The target was the putative HAD-hydrolase YfnB from Bacilli.

Target sequence: MKRYRTLLFDVDDTILDFQAAEALALRLLFEDQNIPLTNDMKAQYKTINQGLWRAFEEGKMTRDEVVNTRFSALLKEYGYEADGALLEQKYRRFLEEGHQLIDGAFDLISNLQQQFDLYIVTNGVSHTQYKRLRDSGLFPFFKDIFVSEDTGFQKPMKEYFNYVFERIPQFSAEHTLIIGDSLTADIKGGQLAGLDTCWMNPDMKPNVPEIIPTYEIRKLEELYHILNIENTVSC

Starting minibinder sequence: MLSLEELDDASIDLFKMLRKINREIGDDIHKEVAIDMIAIAKKKYKNVDEVIDEYNKLGKKYSDSKKFIKLLNEWKEKYL

Modelled complex:
């Protein structure tokens, strides 16, 4: 009846609305610094941040280099000098207050935990992810939470998934589904680790030929069909 | 003497500690730690006295586990 027993959930832009949390944190940071936040600055921040995280994923930068560089790099383009590490510390505190859920996430996760073993697999800062998960109310539904910072590895590294699998009782790759929004971190990483994969793609981004997910969804509710539990969930 | 941020950090770090112990410790203490994890998941400390109360309560409850007490004292040193 059930193909899967274990579900590995990504956090950001899969079950927590990271874009909303990021937008709020950026606004609060600029208010704290008495710098007007323009739409041009918001767009440029996205470009810089995405570029630095891609360099991290390619092994060209450490995580600390990314997070301590992004705000100083942004503000330098607009004629401000700033301590990037201090700004990151403040931004992270503001970001930790952002626990907005992806639409339907709470109802989905609360229903799924009744039938599946749920785990978090996320790249990020340990304290930030734990606090946001706690404040969102999702904490109690997950059997364990595997943040990259705590493991010493990150998605899509094989070592990260090995760390996770060693800590799941009676782990079985063929009965495990990973759900996430990142083709490179979640889908490629899950495939290389021998998992079926579900790509959360609400924006209908094009896939790439080398990274073909087992499933693709635009809304979390579509997981009920994939997991074959629509007939029992309404109760 | 703890800021509101440090009080909040204390509850998050305690939850992380309990989750780590829950992975590593045997069945009997595992069930009790799991119950405490659920309770801690809901906590926001209002003042340092509540953090001290939590330390004393967990220290008494798990006094027979040397590993638990070692980790609890590490948490205490960070916040108290």
């Amino acid at each position: 009846m059930k193909r899967y027993r274990t579900l590995l959930f990504d956090v950001d832009d899969t079950i927590l609305d990271f874009q909303a949390a990021e937008a709020l944190a950026l606004r609060l940071l600029f208010e704290d610094q008495n710098i007007p936040l323009t739409n041009d600055m918001k767009a440029q921040y996205k470009t810089i941040n995405q570029g630095l995280w891609r360099a991290f994923e390619e092994g060209k930068m450490t995580r600390d280099e990314v997070v301590n560089t992004r705000f100083s790099a942004l503000l330098k383009e607009y004629g401000y000098e700033a301590d990037g590490a201090l700004l990151e510390q403040k931004y992270r505190r503001f970001l930790e207050e952002g626990h907005q859920l992806i639409d339907g996430a709470f109802d989905l996760i609360s229903n799924l935990q009744q039938q599946f073993d749920l785990y978090i697999v996320t790249n990020g800062v340990s304290h930030t992810q734990y606090k946001r998960l706690r404040d969102s109310g999702l904490f109690p539904f997950f059997k364990d939470i595997f943040v990259s910072e705590d493991t010493g590895f990150q998605k899509p590294m094989k070592e990260y998934f090995n760390y996770v699998f060693e800590r799941i009782p009676q782990f079985s790759a063929e009965h495990t589904l990973i759900i996430g929004d990142s083709l490179t971190a979640d889908i490629k990483g899950g495939q290389l680790a021998g998992l079926d994969t579900c790509w959360m793609n609400p924006d209908m981004k094009p896939n790439v030929p080398e990274i073909i997910p087992t499933y693709e969804i635009r809304k979390l509710e579509e997981l009920y069909h994939i997991l074959n539990i629509e007939n029992t969930v309404s109760c | 003497m703890l800021s509101l941020e440090e009080l909040d950090d204390a509850s998050i770090d305690l939850f992380k500690m309990l989750r780590k112990i829950n992975r590593e410790i045997g069945d009997d203490i595992h069930k009790e730690v799991a119950i405490d994890m659920i309770a801690i998941a809901k906590k926001k400390y209002k003042n340092v006295d509540e953090v001290i109360d939590e330390y004393n309560k967990l220290g008494k409850k798990y006094s027979d586990s040397k590993k638990f007490i070692k980790l609890l004292n590490e948490w205490k040193e960070k916040y108290l």

All structures and binding outcomes described here came from prediction rather than measurement.

## Design 1: Y45F

Y45F was predicted to be harmless, with no advantage over the starting design. Neither tyrosine nor phenylalanine at this binder loop position kept a lasting contact with the target. Elsewhere, binder R23 settled against the like-charged target R167. The starting design remained the current lead.

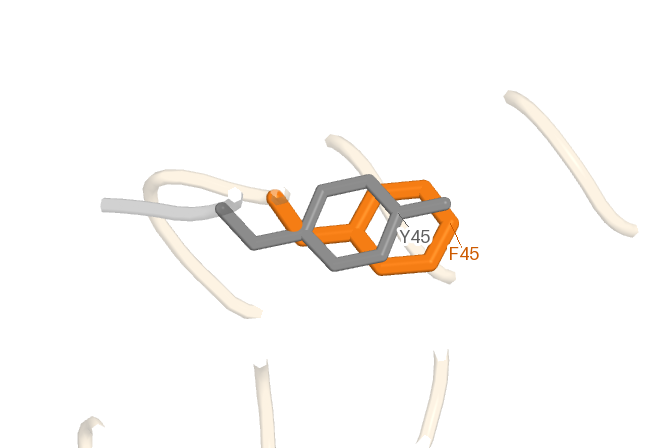
Y45F, with the old side chain in gray and the new in orange; target residues, blue in close-ups, are too distant to appear here. Only one of the repeated predictions is pictured each time, with dashes for its possible hydrogen bonds; the text goes by what most predictions agree on, which may be fewer bonds.

## Design 2: I12N

I12N, in helix 1, was predicted to bind far better and became the current lead. Isoleucine had rested against target H127, Y130, K131 and R134. Asparagine kept all but the R134 contact and added hydrogen bonds to H127 and the backbone of H127 and K131, which a hydrocarbon side chain cannot make.

The binder also shifted. Its F15 reached target R134, its N22 hydrogen-bonded to the backbone of target K143, and its D27 formed a salt bridge with that lysine. Binder K44 moved away from the like-charged target R134, while binder R23 and A41 lost target D144 and F139, respectively. The gain may therefore have come from the rearrangement as much as from the amide itself.

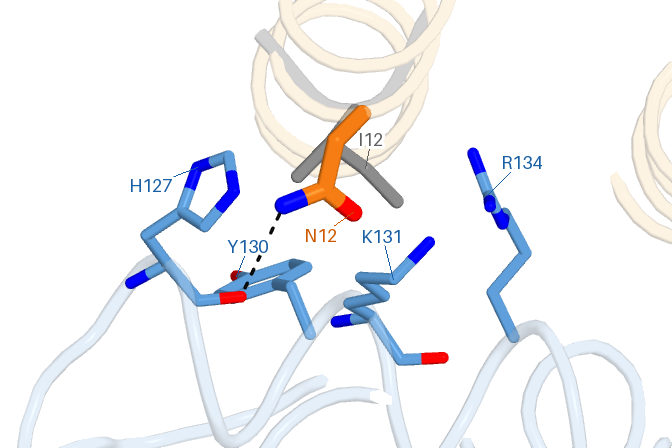
I12N with target H127, Y130, K131 and R134.

## Design 3: H30F

H30F, in helix 2, was computed to be favorable and was carried forward. Histidine had only grazed target F139 and F142, whereas phenylalanine sat against F139 and P140. A nonpolar ring probably suited this hydrophobic patch better than the smaller, polar imidazole.

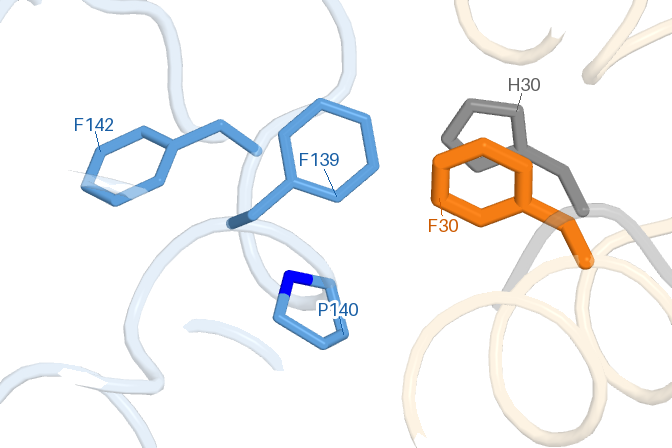
H30F with target F139, P140 and F142.

## Design 4: K31Q

K31Q, in helix 2, left predicted binding about the same and was not kept. Glutamine preserved lysine's hydrogen bond to target Q113 and added one to the backbone of target P140. A positive charge thus seemed unnecessary here, and the extra bond brought no evident benefit.

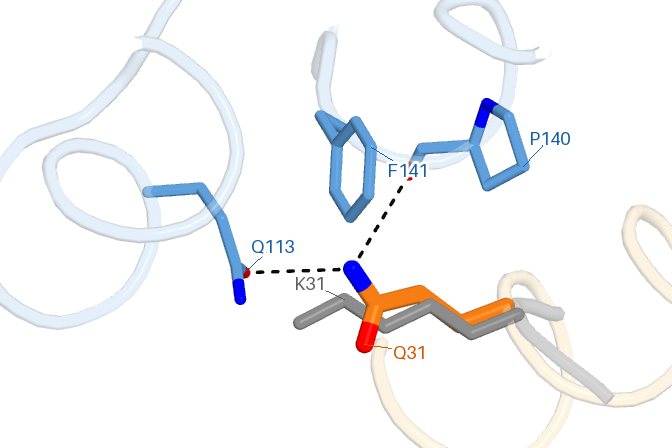
K31Q with target Q113, P140 and F141.

## Design 5: D9E

With D9E, in helix 1, the design was expected to be a much weaker binder than the current lead. Aspartate had formed a salt bridge with target R93 and a hydrogen bond with target H127, despite lying near the target's acidic E96. Glutamate merely leaned on H127. Since the charge was unchanged, the longer side chain probably put the carboxylate out of position.

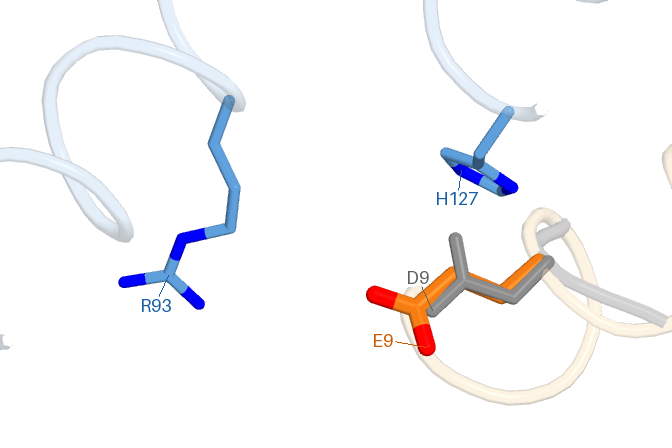
D9E with target R93 and H127.

## Design 6: K31F

K31F was computed to be neutral, so lysine stayed. The ring gave up the hydrogen bond to target Q113 and instead lay against target P140 and F141. The new nonpolar contact may have offset the lost polar one.

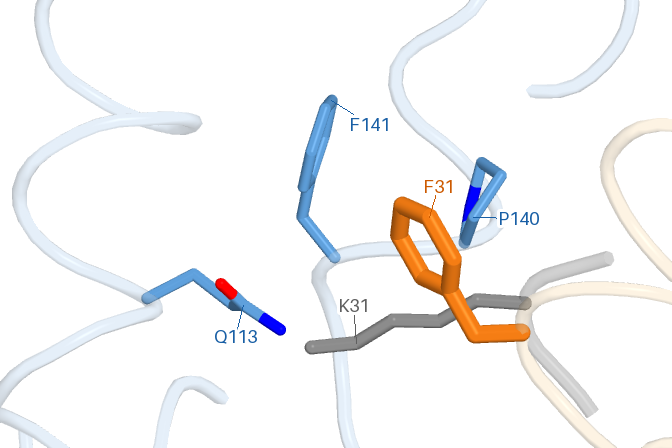
K31F with target Q113, P140 and F141.

## Design 7: K31E

K31E gave a poorer predicted binder and was dropped. Glutamate lost the hydrogen bond to target Q113 and only brushed Q113, P140 and F141. Because the similarly sized glutamine had been tolerated, the negative charge or the lack of a hydrogen-bond donor was a likely cause, with no close packing to compensate.

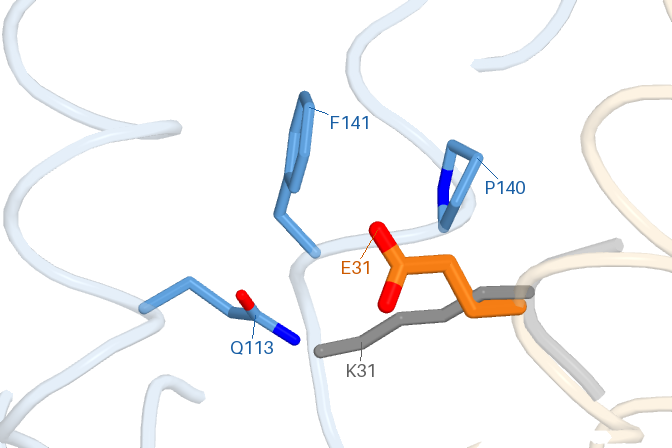
K31E with target Q113, P140 and F141.

## Design 8: K31L

K31L was predicted to bind worse than the current lead. Leucine could not hydrogen-bond to target Q113 and scarcely reached target P140. Together, the edits at this position suggested that it needed either the Q113 bond or substantial packing, and that being hydrophobic was not enough.

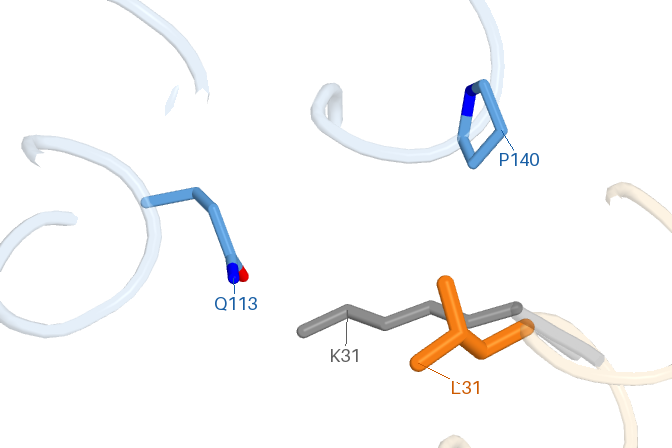
K31L with target Q113 and P140.

## Design 9: R19I

R19I, in helix 1, was predicted to be helpful, and this design became the current lead. Arginine had contacted target F139 and D144 and hydrogen-bonded to the backbone of F142 and K143. Isoleucine gave up those bonds but nestled against target F139, K143, D144 and I145.

Next door, binder K20 gained a salt bridge with target D144 and a hydrogen bond to the I145 backbone. Both the compact nonpolar side chain and the newly engaged lysine may have contributed.

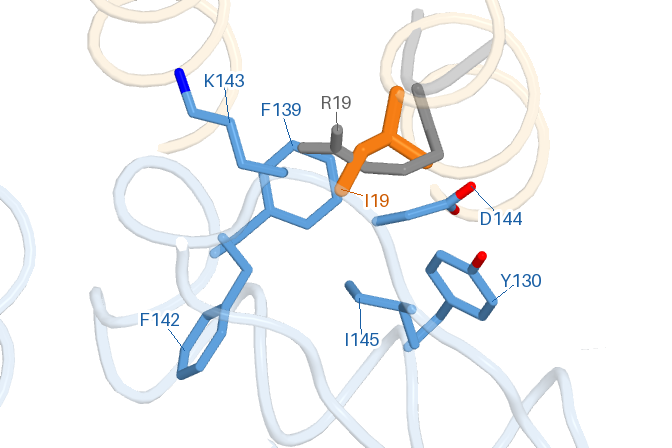
R19I with target Y130, F139 and F142 through I145.

## Design 10: R23H

R23H, in helix 1, made little difference to predicted binding and was not adopted. Histidine rested on target P169 as arginine had, while binder I19 picked up a contact with target F142. The P169 contact apparently did not need arginine's length or charge.

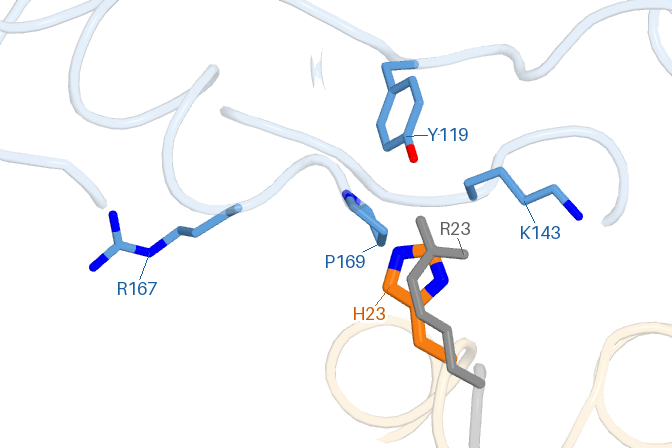
R23H with target Y119, K143, R167 and P169.

## Design 11: L18G

L18G, in helix 1, was computed to be strongly unfavorable. Leucine had made only glancing contact with target F139, and glycine made no steady contact, so the direct loss explained little. Glycine may have loosened the helix or left a cavity within the binder.

Consistent with a wider disturbance, binder K20 lost its bonds to target D144 and I145, and binder N22 lost its bond to target K143. New interactions of binder D8 with target R134 and binder R23 with target D144 did not make up the difference, and leucine stayed.

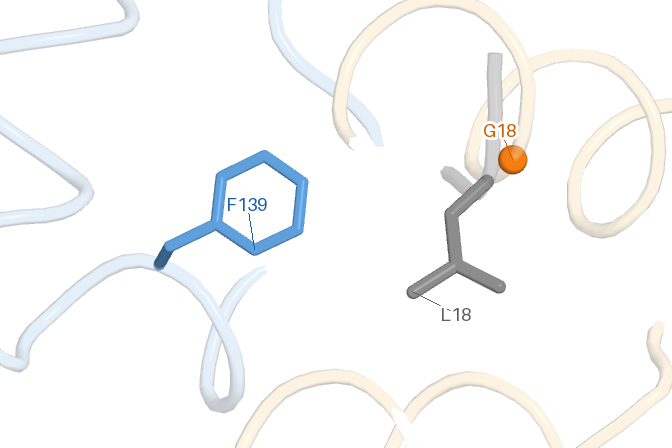
L18G with target F139.

## Design 12: N22Q

N22Q, in helix 1, was predicted to be harmless but did not displace the current lead. Glutamine kept asparagine's hydrogen bond to the backbone of target K143, lay against that residue and also bonded to the F142 backbone. The cost of ordering a more flexible side chain may have cancelled these additions.

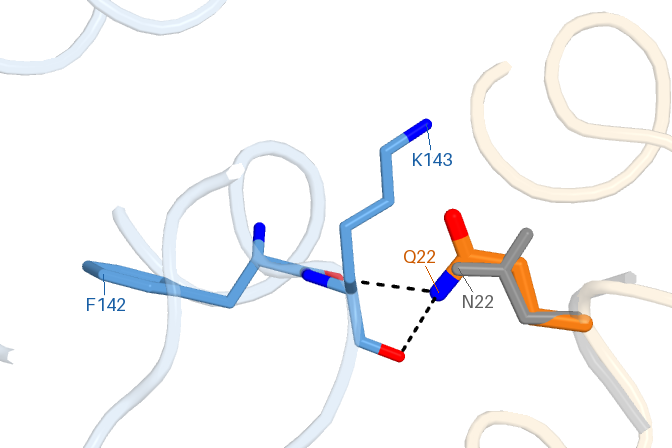
N22Q with target F142 and K143.

## Design 13: N12I

N12I restored the original residue and was predicted to bind about as well as the current lead, which kept asparagine. Isoleucine lost the hydrogen bonds to target H127 and K131 and again rested against H127, Y130, K131 and R134.

The contacts did not explain why undoing a large gain cost so little. Possibly, with F30 and I19 in place, the binder no longer relied on asparagine to hold its shifted position. An edit's value can depend on the sequence around it.

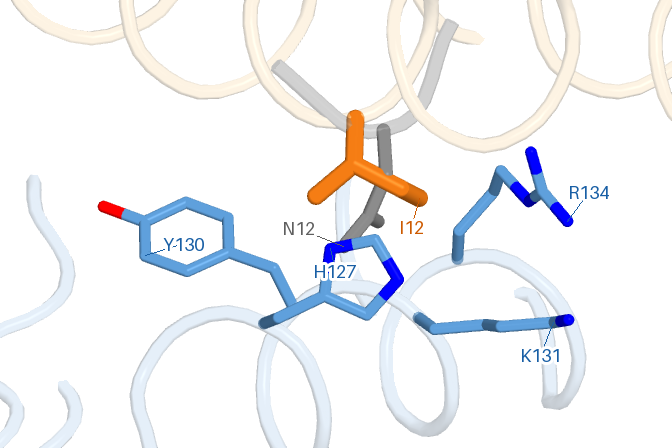
N12I with target H127, Y130, K131 and R134.

## Design 14: K20R

K20R, in helix 1, was computed to be neutral and was not kept. Lysine had paired with target D144 and bonded to the I145 backbone, whereas arginine found no stable partner. Those interactions therefore seemed dispensable, hinting that the benefit of R19I owed more to isoleucine itself.

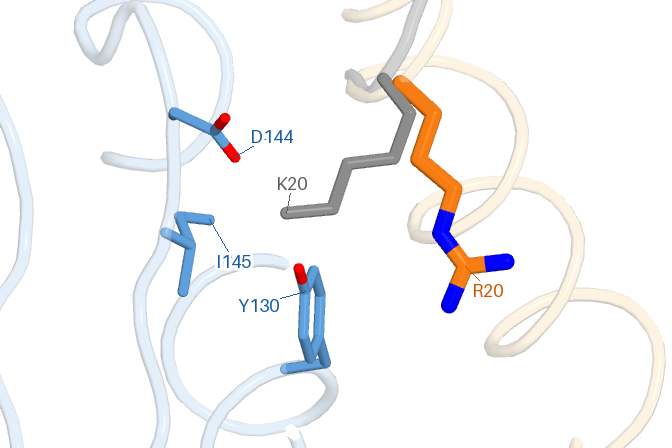
K20R with target Y130, D144 and I145.

## Design 15: I38A

I38A, in helix 2, was predicted to be very harmful and was discarded. Isoleucine had pressed against target P140, while alanine only skimmed target R134. Binder K20 also lost its bonds to target D144 and I145, and binder D8 gained a backbone hydrogen bond with R134. Removing nonpolar bulk probably left a gap beside P140 and changed how the helices sat.

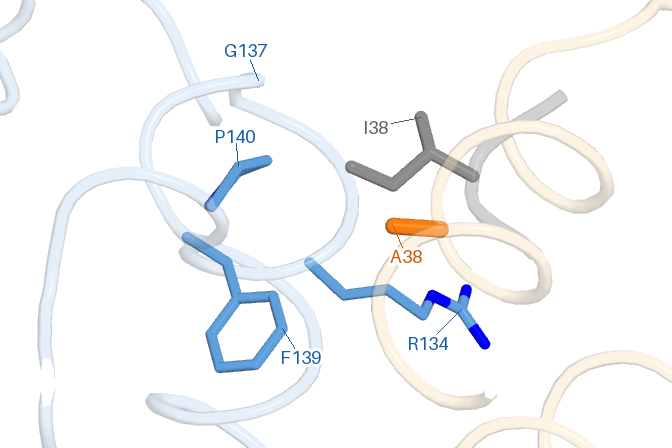
I38A with target R134, G137, F139 and P140.

## What the predictions favored

The best design overall was design 9, carrying I12N+R19I+H30F. It was expected to be a far stronger binder than the starting design, and its interface was modelled with confidence.

Final sequence: MLSLEELDDASNDLFKMLIKINREIGDDIFKEVAIDMIAIAKKKYKNVDEVIDEYNKLGKKYSDSKKFIKLLNEWKEKYL

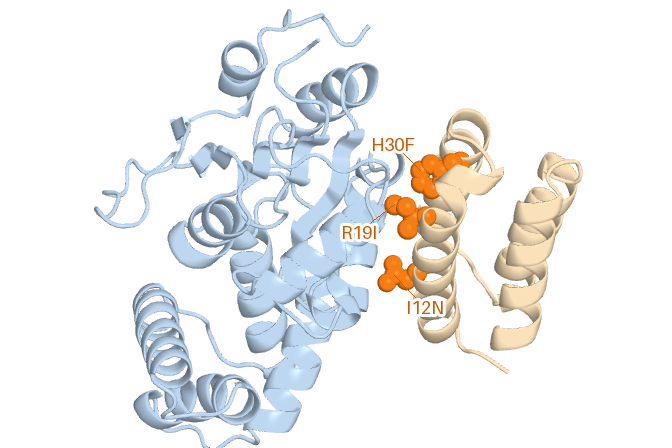
The final complex, with the target in pale blue, the binder in pale orange and the I12N+R19I+H30F side chains as orange spheres.

The predictions favored a binder that covered the target's hydrophobic F139 and P140 with substantial nonpolar side chains: isoleucine at binder positions 19 and 38, and phenylalanine at 30. Near target R93 and H127, they favored a short acidic side chain at binder position 9. Asparagine suited position 12, although isoleucine did about as well once the other edits were present. Position 31 was best served by a hydrogen-bond donor for target Q113 or a ring reaching target P140 and F141.

Binder E5, D8 and K16 formed salt bridges and F15 added packing, but their importance went untested. Positions 20, 22, 23 and 45 each tolerated the substitution tried. The changes to avoid, by these predictions, were lengthening binder D9, placing glycine at 18, trimming I38 to alanine, and putting glutamate or leucine at 31.